User: The target is a bacterial transcriptional regulator of the HxlR family: MYSIDDKDYPCSTSVAMRFIGGKWKAAILIHLRDKKRYSELRKELGNITERTLSLQLKELEADGVVIRTVLTDKPPLRVEYELSKFGQTLIPLLDTISAFGREIAKNSDKVIIVQKECSMLNEQ

The starting binder is a nanobody: EVQLVESGGGVVQPGGSLRLSCAASGFTIKGSTMSWVRQAPGKGPEWVSSIIAFYGDELYADSVKGRFTISRDNSKNTLYLQMNSLRPEDTALYYCARDTRGSGGYYNPGYFDHSSQGTLVTVSS

Folding the sequences together gives this model.
Amino acid sequence: MYSIDDKDYPCSTSVAMRFIGGKWKAAILIHLRDKKRYSELRKELGNITERTLSLQLKELEADGVVIRTVLTDKPPLRVEYELSKFGQTLIPLLDTISAFGREIAKNSDKVIIVQKECSMLNEQ
Amino acid sequence: EVQLVESGGGVVQPGGSLRLSCAASGFTIKGSTMSWVRQAPGKGPEWVSSIIAFYGDELYADSVKGRFTISRDNSKNTLYLQMNSLRPEDTALYYCARDTRGSGGYYNPGYFDHSSQGTLVTVSS
């Protein structure tokens, strides 16, 4: 058993999911293989709302996975996002998770492929 | 309880050096993004430097790049700021803070959940 901020986690897998779990975090990280501005990242993620993307990025920043850099010293602020060194270590894991997701989609009629996802273009 | 206690301030001539320390208790600094912030007399707070949680990516304000080095000693749970080539405009109250956003380049007081009281650095001839 593990504890993070007074919350219990049953095993090391649940600890990892505390950092990368949910609908959007893994996708955000894969799209940050290269440094990007907010608008570029939002466009690549498709139908994510501005509020959702901002919240997810804030959590990833707080966890030390993503770095937000303000490039201007005066408004309007120009902001860029990139993976920290810690975030970069997650990419091989996330690629493996994505491959498993494609196998699920291939073998389950509950999953309908509506539009080709960007991560499929980088599959080995 | 989270506590941050800084030390190492003082008076130094231009071109001199100082090292600030910030001893943390109640949490492990390796797992947190830590920042140095300064406030010059009559001015608002200014972000100086951050070290990112876990792998220690270092971020610096343009005004201090090449002169200041942020570091931490995880075995002592202590954050440092090595300040070299000090200038009169570096005169300020310096404090350390735990940064909940992990972002650099911009000061926002809502990003910090705990701060030290500050240590005065005076650079004068």

Where do the two meet?

Expert: With both chains numbered sequentially, not by an antibody scheme, the site spans target helix residues Phe19, Lys85 and Phe86 and a strand carrying Ile67, Arg68 and Val70.

In the binder's CDR2, Ile52, Asp57 and Leu59 gather around target Ile67, while Phe54 and Tyr55 lie against the helices. Further along the binder, Arg101 forms a salt bridge with target Glu61, and Gly104 makes backbone hydrogen bonds to the strand. All structures here are modeled, and every verdict on binding is a prediction drawn from them, not a measurement.

User: Call the best design so far the reference, and make each step's binder mutations on it. What does p.Tyr55Val do?

Expert: It is strongly disfavored by the calculation. The binder's Tyr55 rests against target Lys85, Phe86 and Thr89, but with valine the nanobody has no reliable placement. Valine branches right next to the backbone, which may suit this part of CDR2 poorly.

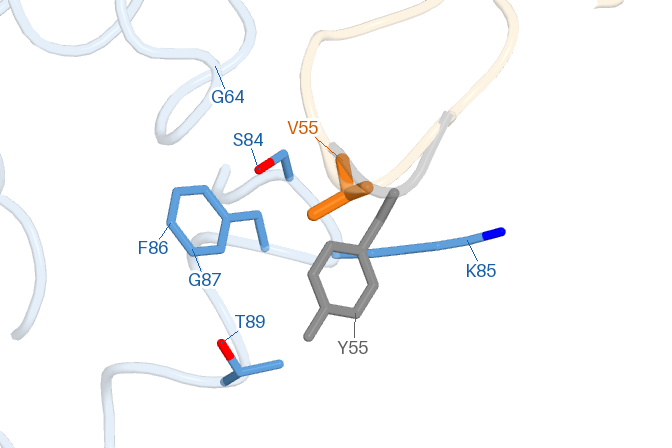
The p.Tyr55Val variant is laid onto the reference pose near target Lys85, Phe86 and Thr89, with the old side chain gray, the new one orange and target residues blue. Here and below, any dashes link polar atoms that lie close in one sampled model; only those that persist from model to model count as bonds in the text.

User: What about p.Phe54Met together with p.Tyr55Phe?

Expert: The pair is expected to hurt badly. In the reference, binder Phe54 nestles against target Phe19 and Phe86 in an aromatic cluster. The mutations trade that ring for a flexible chain and remove its neighbor's hydroxyl, and no dependable complex emerges. This step cannot divide the blame between them.

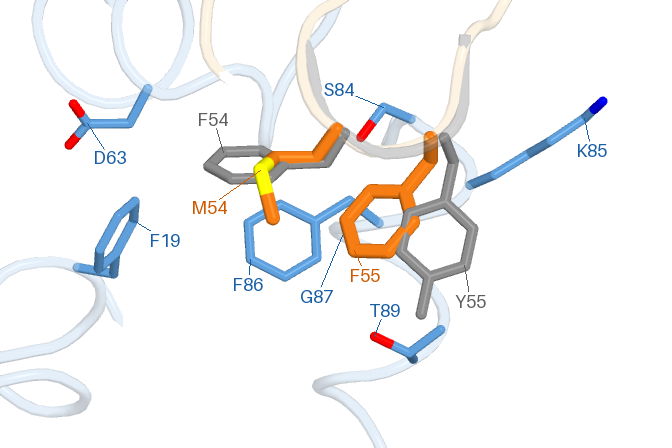
The p.Phe54Met and p.Tyr55Phe variant is overlaid on the reference pose beside target Phe19, Lys85 and Phe86.

User: How does p.Leu59Trp fare?

Expert: The calculation disfavors it heavily. Leu59 in CDR2 touches target Ile67, a good match of aliphatic side chains. With tryptophan the binding mode becomes uncertain, possibly because the indole is too bulky for that spot.

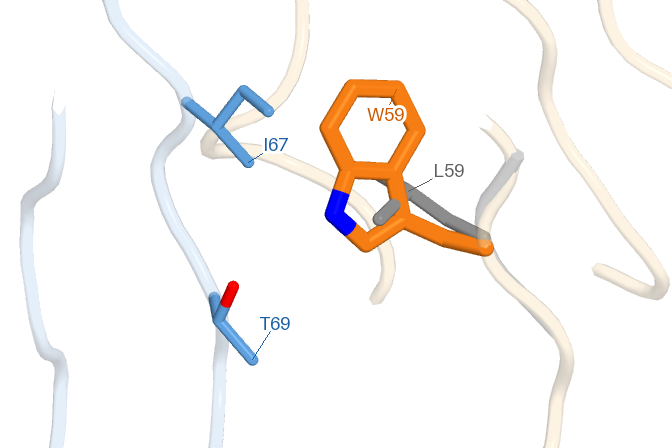
The p.Leu59Trp variant is superimposed on the reference pose near target Ile67 and Thr69.

User: And p.Tyr55Phe on its own?

Expert: This is expected to hurt, though less than when paired with p.Phe54Met, which suggests that the ring at binder position 54 matters. Phenylalanine meets target Lys85, Phe86 and Thr89 just as tyrosine does, so the contacts do not explain the cost of losing the hydroxyl.

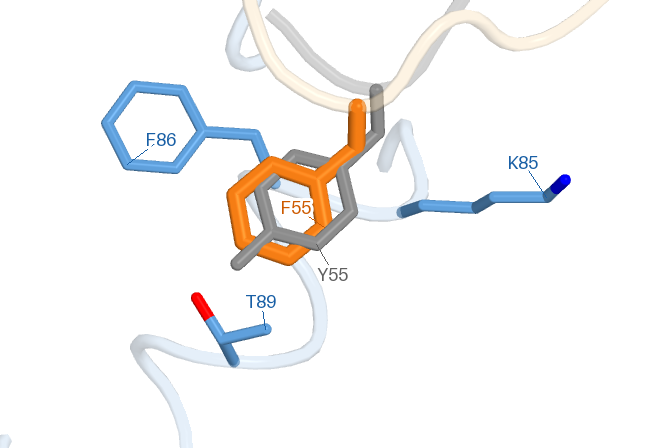
The p.Tyr55Phe mutation is shown with target Lys85, Phe86 and Thr89.

User: What happens with p.Tyr55Gly?

Expert: It is favored by the calculation and becomes the reference. Glycine only grazes target Lys85 and Phe86 and no longer reaches Thr89, so added packing is not the reason. The loop may prefer a backbone shape that is easy for glycine, harder for aromatic residues and hardest for valine.

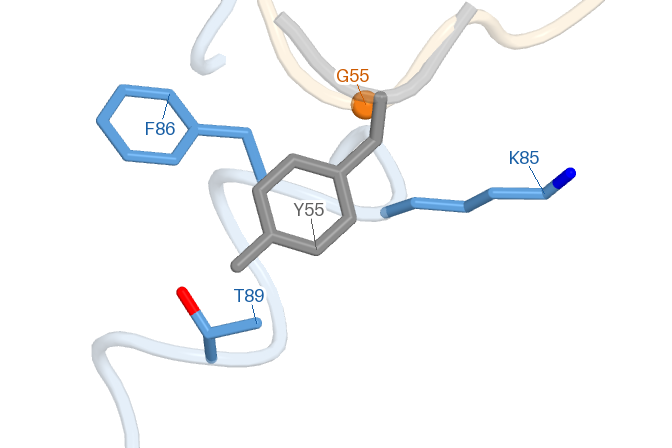
The p.Tyr55Gly site appears beside target Lys85, Phe86 and Thr89.

User: What does p.Gly56Arg do next door?

Expert: It is expected to hurt greatly. Gly56 in CDR2 only brushes target Lys85, and the arginine variant cannot be placed with confidence. The turn may need glycine's flexibility, or a positive charge may be unwelcome near that lysine.

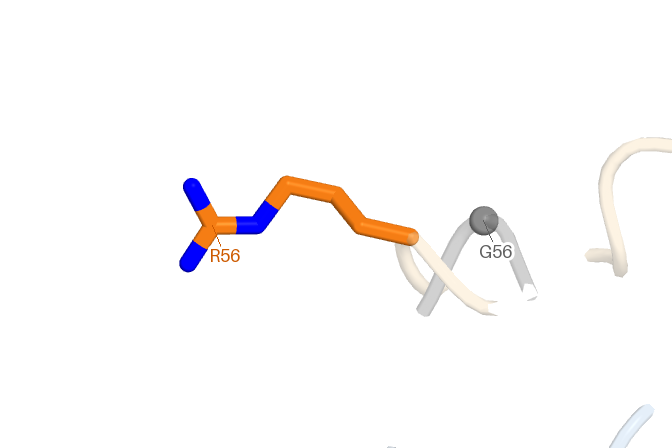
The p.Gly56Arg mutation is shown with no target residue close enough to draw.

User: How about p.Ile52Asn?

Expert: The calculation strongly disfavors it. Ile52 in CDR2 sits against target Gly64 and Ile67, whereas asparagine leaves no trustworthy pose. A polar amide is probably a poor substitute on this nonpolar patch.

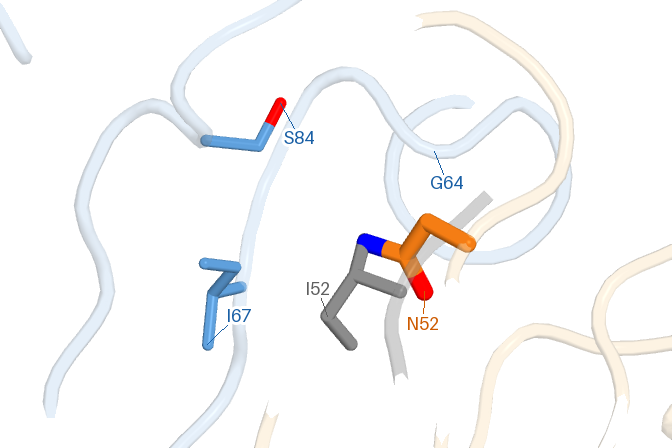
The p.Ile52Asn mutation is drawn with target Gly64, Ile67 and Ser84.

User: And p.Ala53Arg?

Expert: This mutation is expected to help, and it joins Gly55 in the reference. Ala53 in CDR2 makes only glancing contact with target Asp63, Gly64 and Phe86. Arginine lies along Asp63 and Gly64, hydrogen-bonds to the backbone of target Ala62 and reaches target Asp5 for a salt bridge. These gains apparently outweigh its closeness to the target's positively charged Arg18.

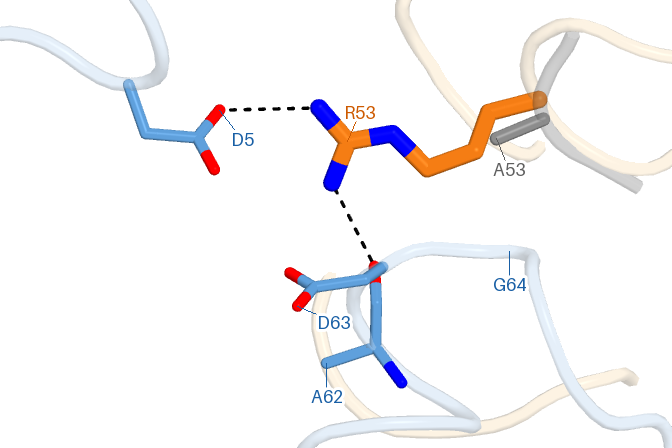
The p.Ala53Arg mutation is shown among target Asp5, Ala62, Asp63 and Gly64.

User: What if that charge is reversed, with p.Arg53Glu?

Expert: That is sharply disfavored by the calculation. Glutamate can neither pair with target Asp5 nor donate arginine's hydrogen bond to the Ala62 backbone, and the modeled complex becomes unreliable. Repulsion from target Asp5 and Asp63 is a plausible cause.

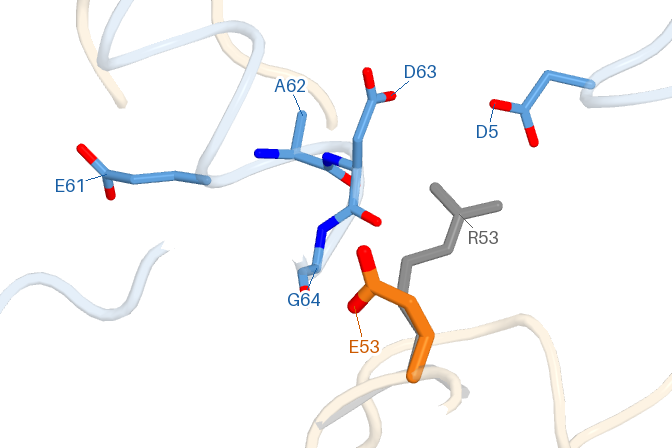
The p.Arg53Glu variant is laid onto the reference pose near target Asp5, Ala62 and Asp63.

User: What comes of p.Tyr106Pro with p.Tyr107Arg?

Expert: Together they are favored by the calculation, and both enter the reference. Before the change, Tyr106 in the binder's long loop leans on target Val70, while Tyr107 has no lasting partner. Afterward, Pro106 makes no consistent contact, but Arg107 lies against target Val70 and Asp73, hydrogen-bonds to the backbone of Val70 and Thr72, and forms a salt bridge with Asp73. Binder Ser103 also gains packing and hydrogen bonds with target Glu61.

Arginine supplies new bonds and proline may stiffen the loop, but neither is tested alone, so the credit belongs to the pair.

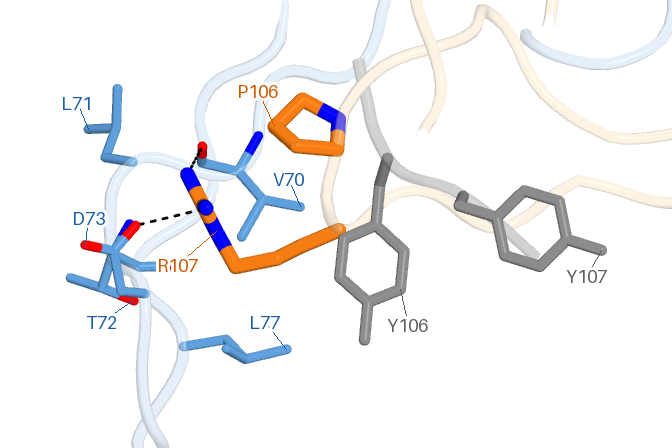
The p.Tyr106Pro and p.Tyr107Arg mutations are shown near target Val70, Thr72 and Asp73, with the old binder laid onto the new pose.

User: How does p.Thr100Ser compare?

Expert: It is expected to hurt. Thr100 in CDR3 lightly touches target Ala62, and serine keeps no stable contact. Binder Ser103 also loses its hydrogen bonds to target Glu61 and its packing against Ile67. Threonine's extra methyl group may therefore help hold the loop in shape.

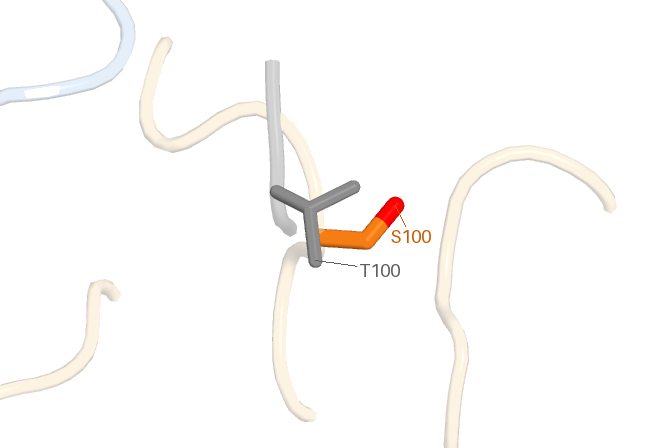
The p.Thr100Ser mutation appears with no target residue near enough to draw.

User: What does p.Gly56Arg do on the current reference?

Expert: Again the calculation disfavors it by a wide margin. This time there is a pose to inspect, in which arginine merely skims target Lys85, as glycine does. Binder Phe54 gains contact with target Asp63, while binder Arg107 loses its hydrogen bond to the backbone of target Thr72. These small shifts do not readily explain so large a drop, and strain in the turn remains a possibility.

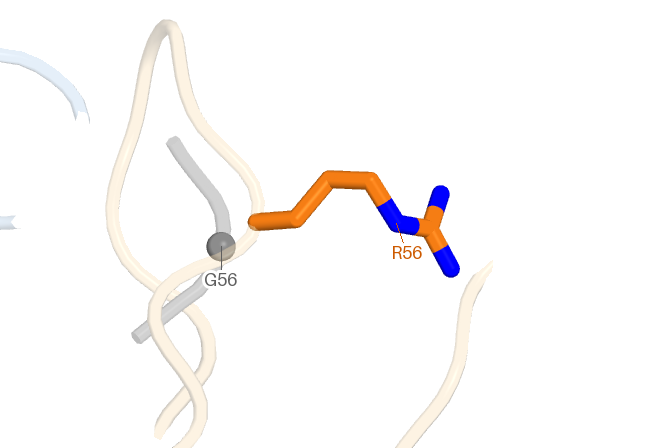
The p.Gly56Arg mutation is shown on this reference, with no target residue within drawing range.

User: And p.Arg53Asp?

Expert: It is expected to hurt severely. Arginine's links to target Asp5 and Ala62 give way to a complex with no convincing arrangement. As with glutamate, a negative charge seems ill suited to the neighborhood of target Asp5 and Asp63.

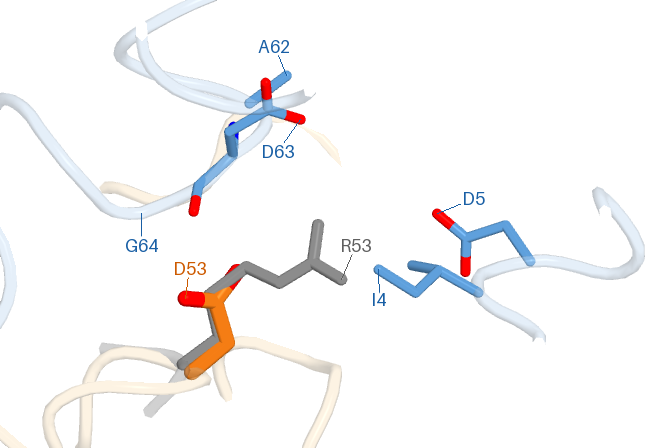
The p.Arg53Asp mutation is drawn near target Ile4, Asp5, Ala62 and Asp63.

User: What about p.Arg53Tyr combined with p.Gly55Thr?

Expert: The combination is strongly disfavored by the calculation, and its placement is uncertain. Tyrosine cannot keep the salt bridge to target Asp5. Threonine, branched like valine, replaces the glycine beside target Lys85 and Phe86. Either change, or both, could be responsible.

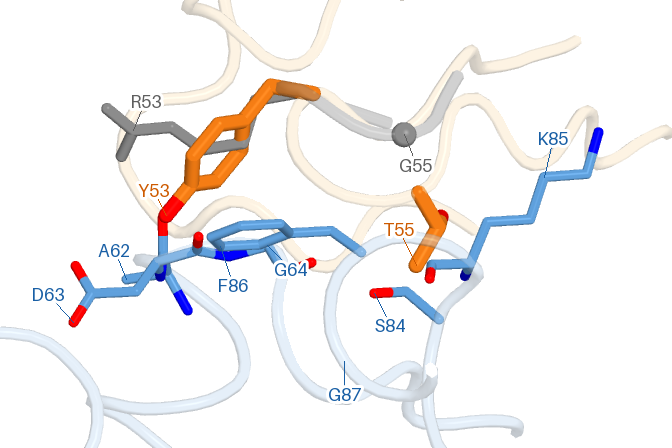
The p.Arg53Tyr and p.Gly55Thr variant is overlaid on the reference pose near target Asp63, Gly64, Lys85 and Phe86.

User: How does p.Arg53Gln turn out?

Expert: It is expected to hurt, though less than either acidic residue. Glutamine keeps the hydrogen bond to the backbone of target Ala62 and the packing against Asp63 and Gly64, but loses the salt bridge to Asp5. That suggests arginine's charge contributes beyond its length and hydrogen bonding.

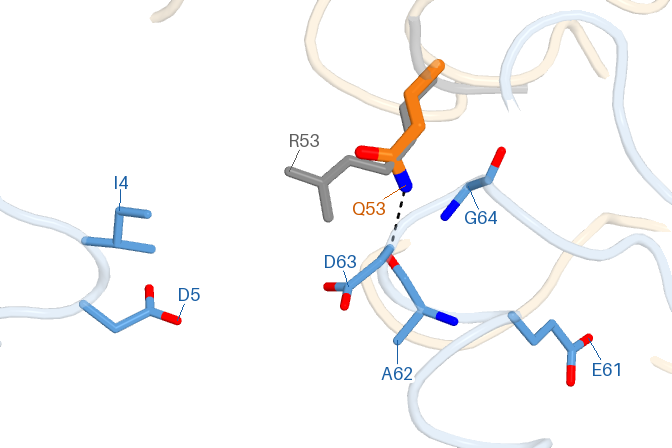
The p.Arg53Gln mutation is shown with target Asp5, Ala62, Asp63 and Gly64.

User: Which design comes out best overall?

Expert: It carries p.Ala53Arg, p.Tyr55Gly, p.Tyr106Pro and p.Tyr107Arg. The calculation strongly favors it over the start, and its interface is predicted with confidence.

Its sequence is: EVQLVESGGGVVQPGGSLRLSCAASGFTIKGSTMSWVRQAPGKGPEWVSSIIRFGGDELYADSVKGRFTISRDNSKNTLYLQMNSLRPEDTALYYCARDTRGSGGPRNPGYFDHSSQGTLVTVSS

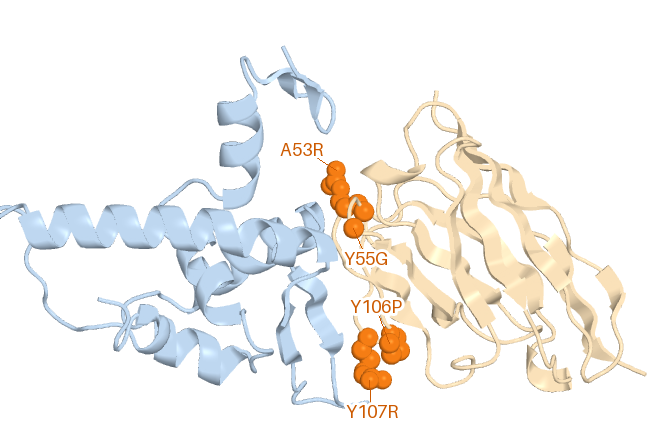
The whole final complex has the target in pale blue and the binder in pale orange, with side chains that differ from the start as orange spheres.

User: So what does this target want from a binder?

Expert: The predictions favor a nonpolar center flanked by arginines that reach target aspartates. In CDR2, that means aliphatic Ile52 against target Gly64 and Ile67, aromatic Phe54 against target Phe19 and Phe86, and long, positive Arg53 paired with target Asp5. Binder Asp57, never varied, hydrogen-bonds to the backbone of target Lys85.

In the binder's long loop, they favor Pro106 together with Arg107, which pairs with target Asp73. The small polar residues Ser103 and Asn108 hydrogen-bond to target Glu61 and Arg68. Gly55, Gly56 and Thr100 are also preferred in the binder despite scant contact, probably for loop shape.

The predictions argue against an acidic residue at binder position 53, a polar amide at 52, valine at 55, arginine at 56 and a bulky tryptophan at 59.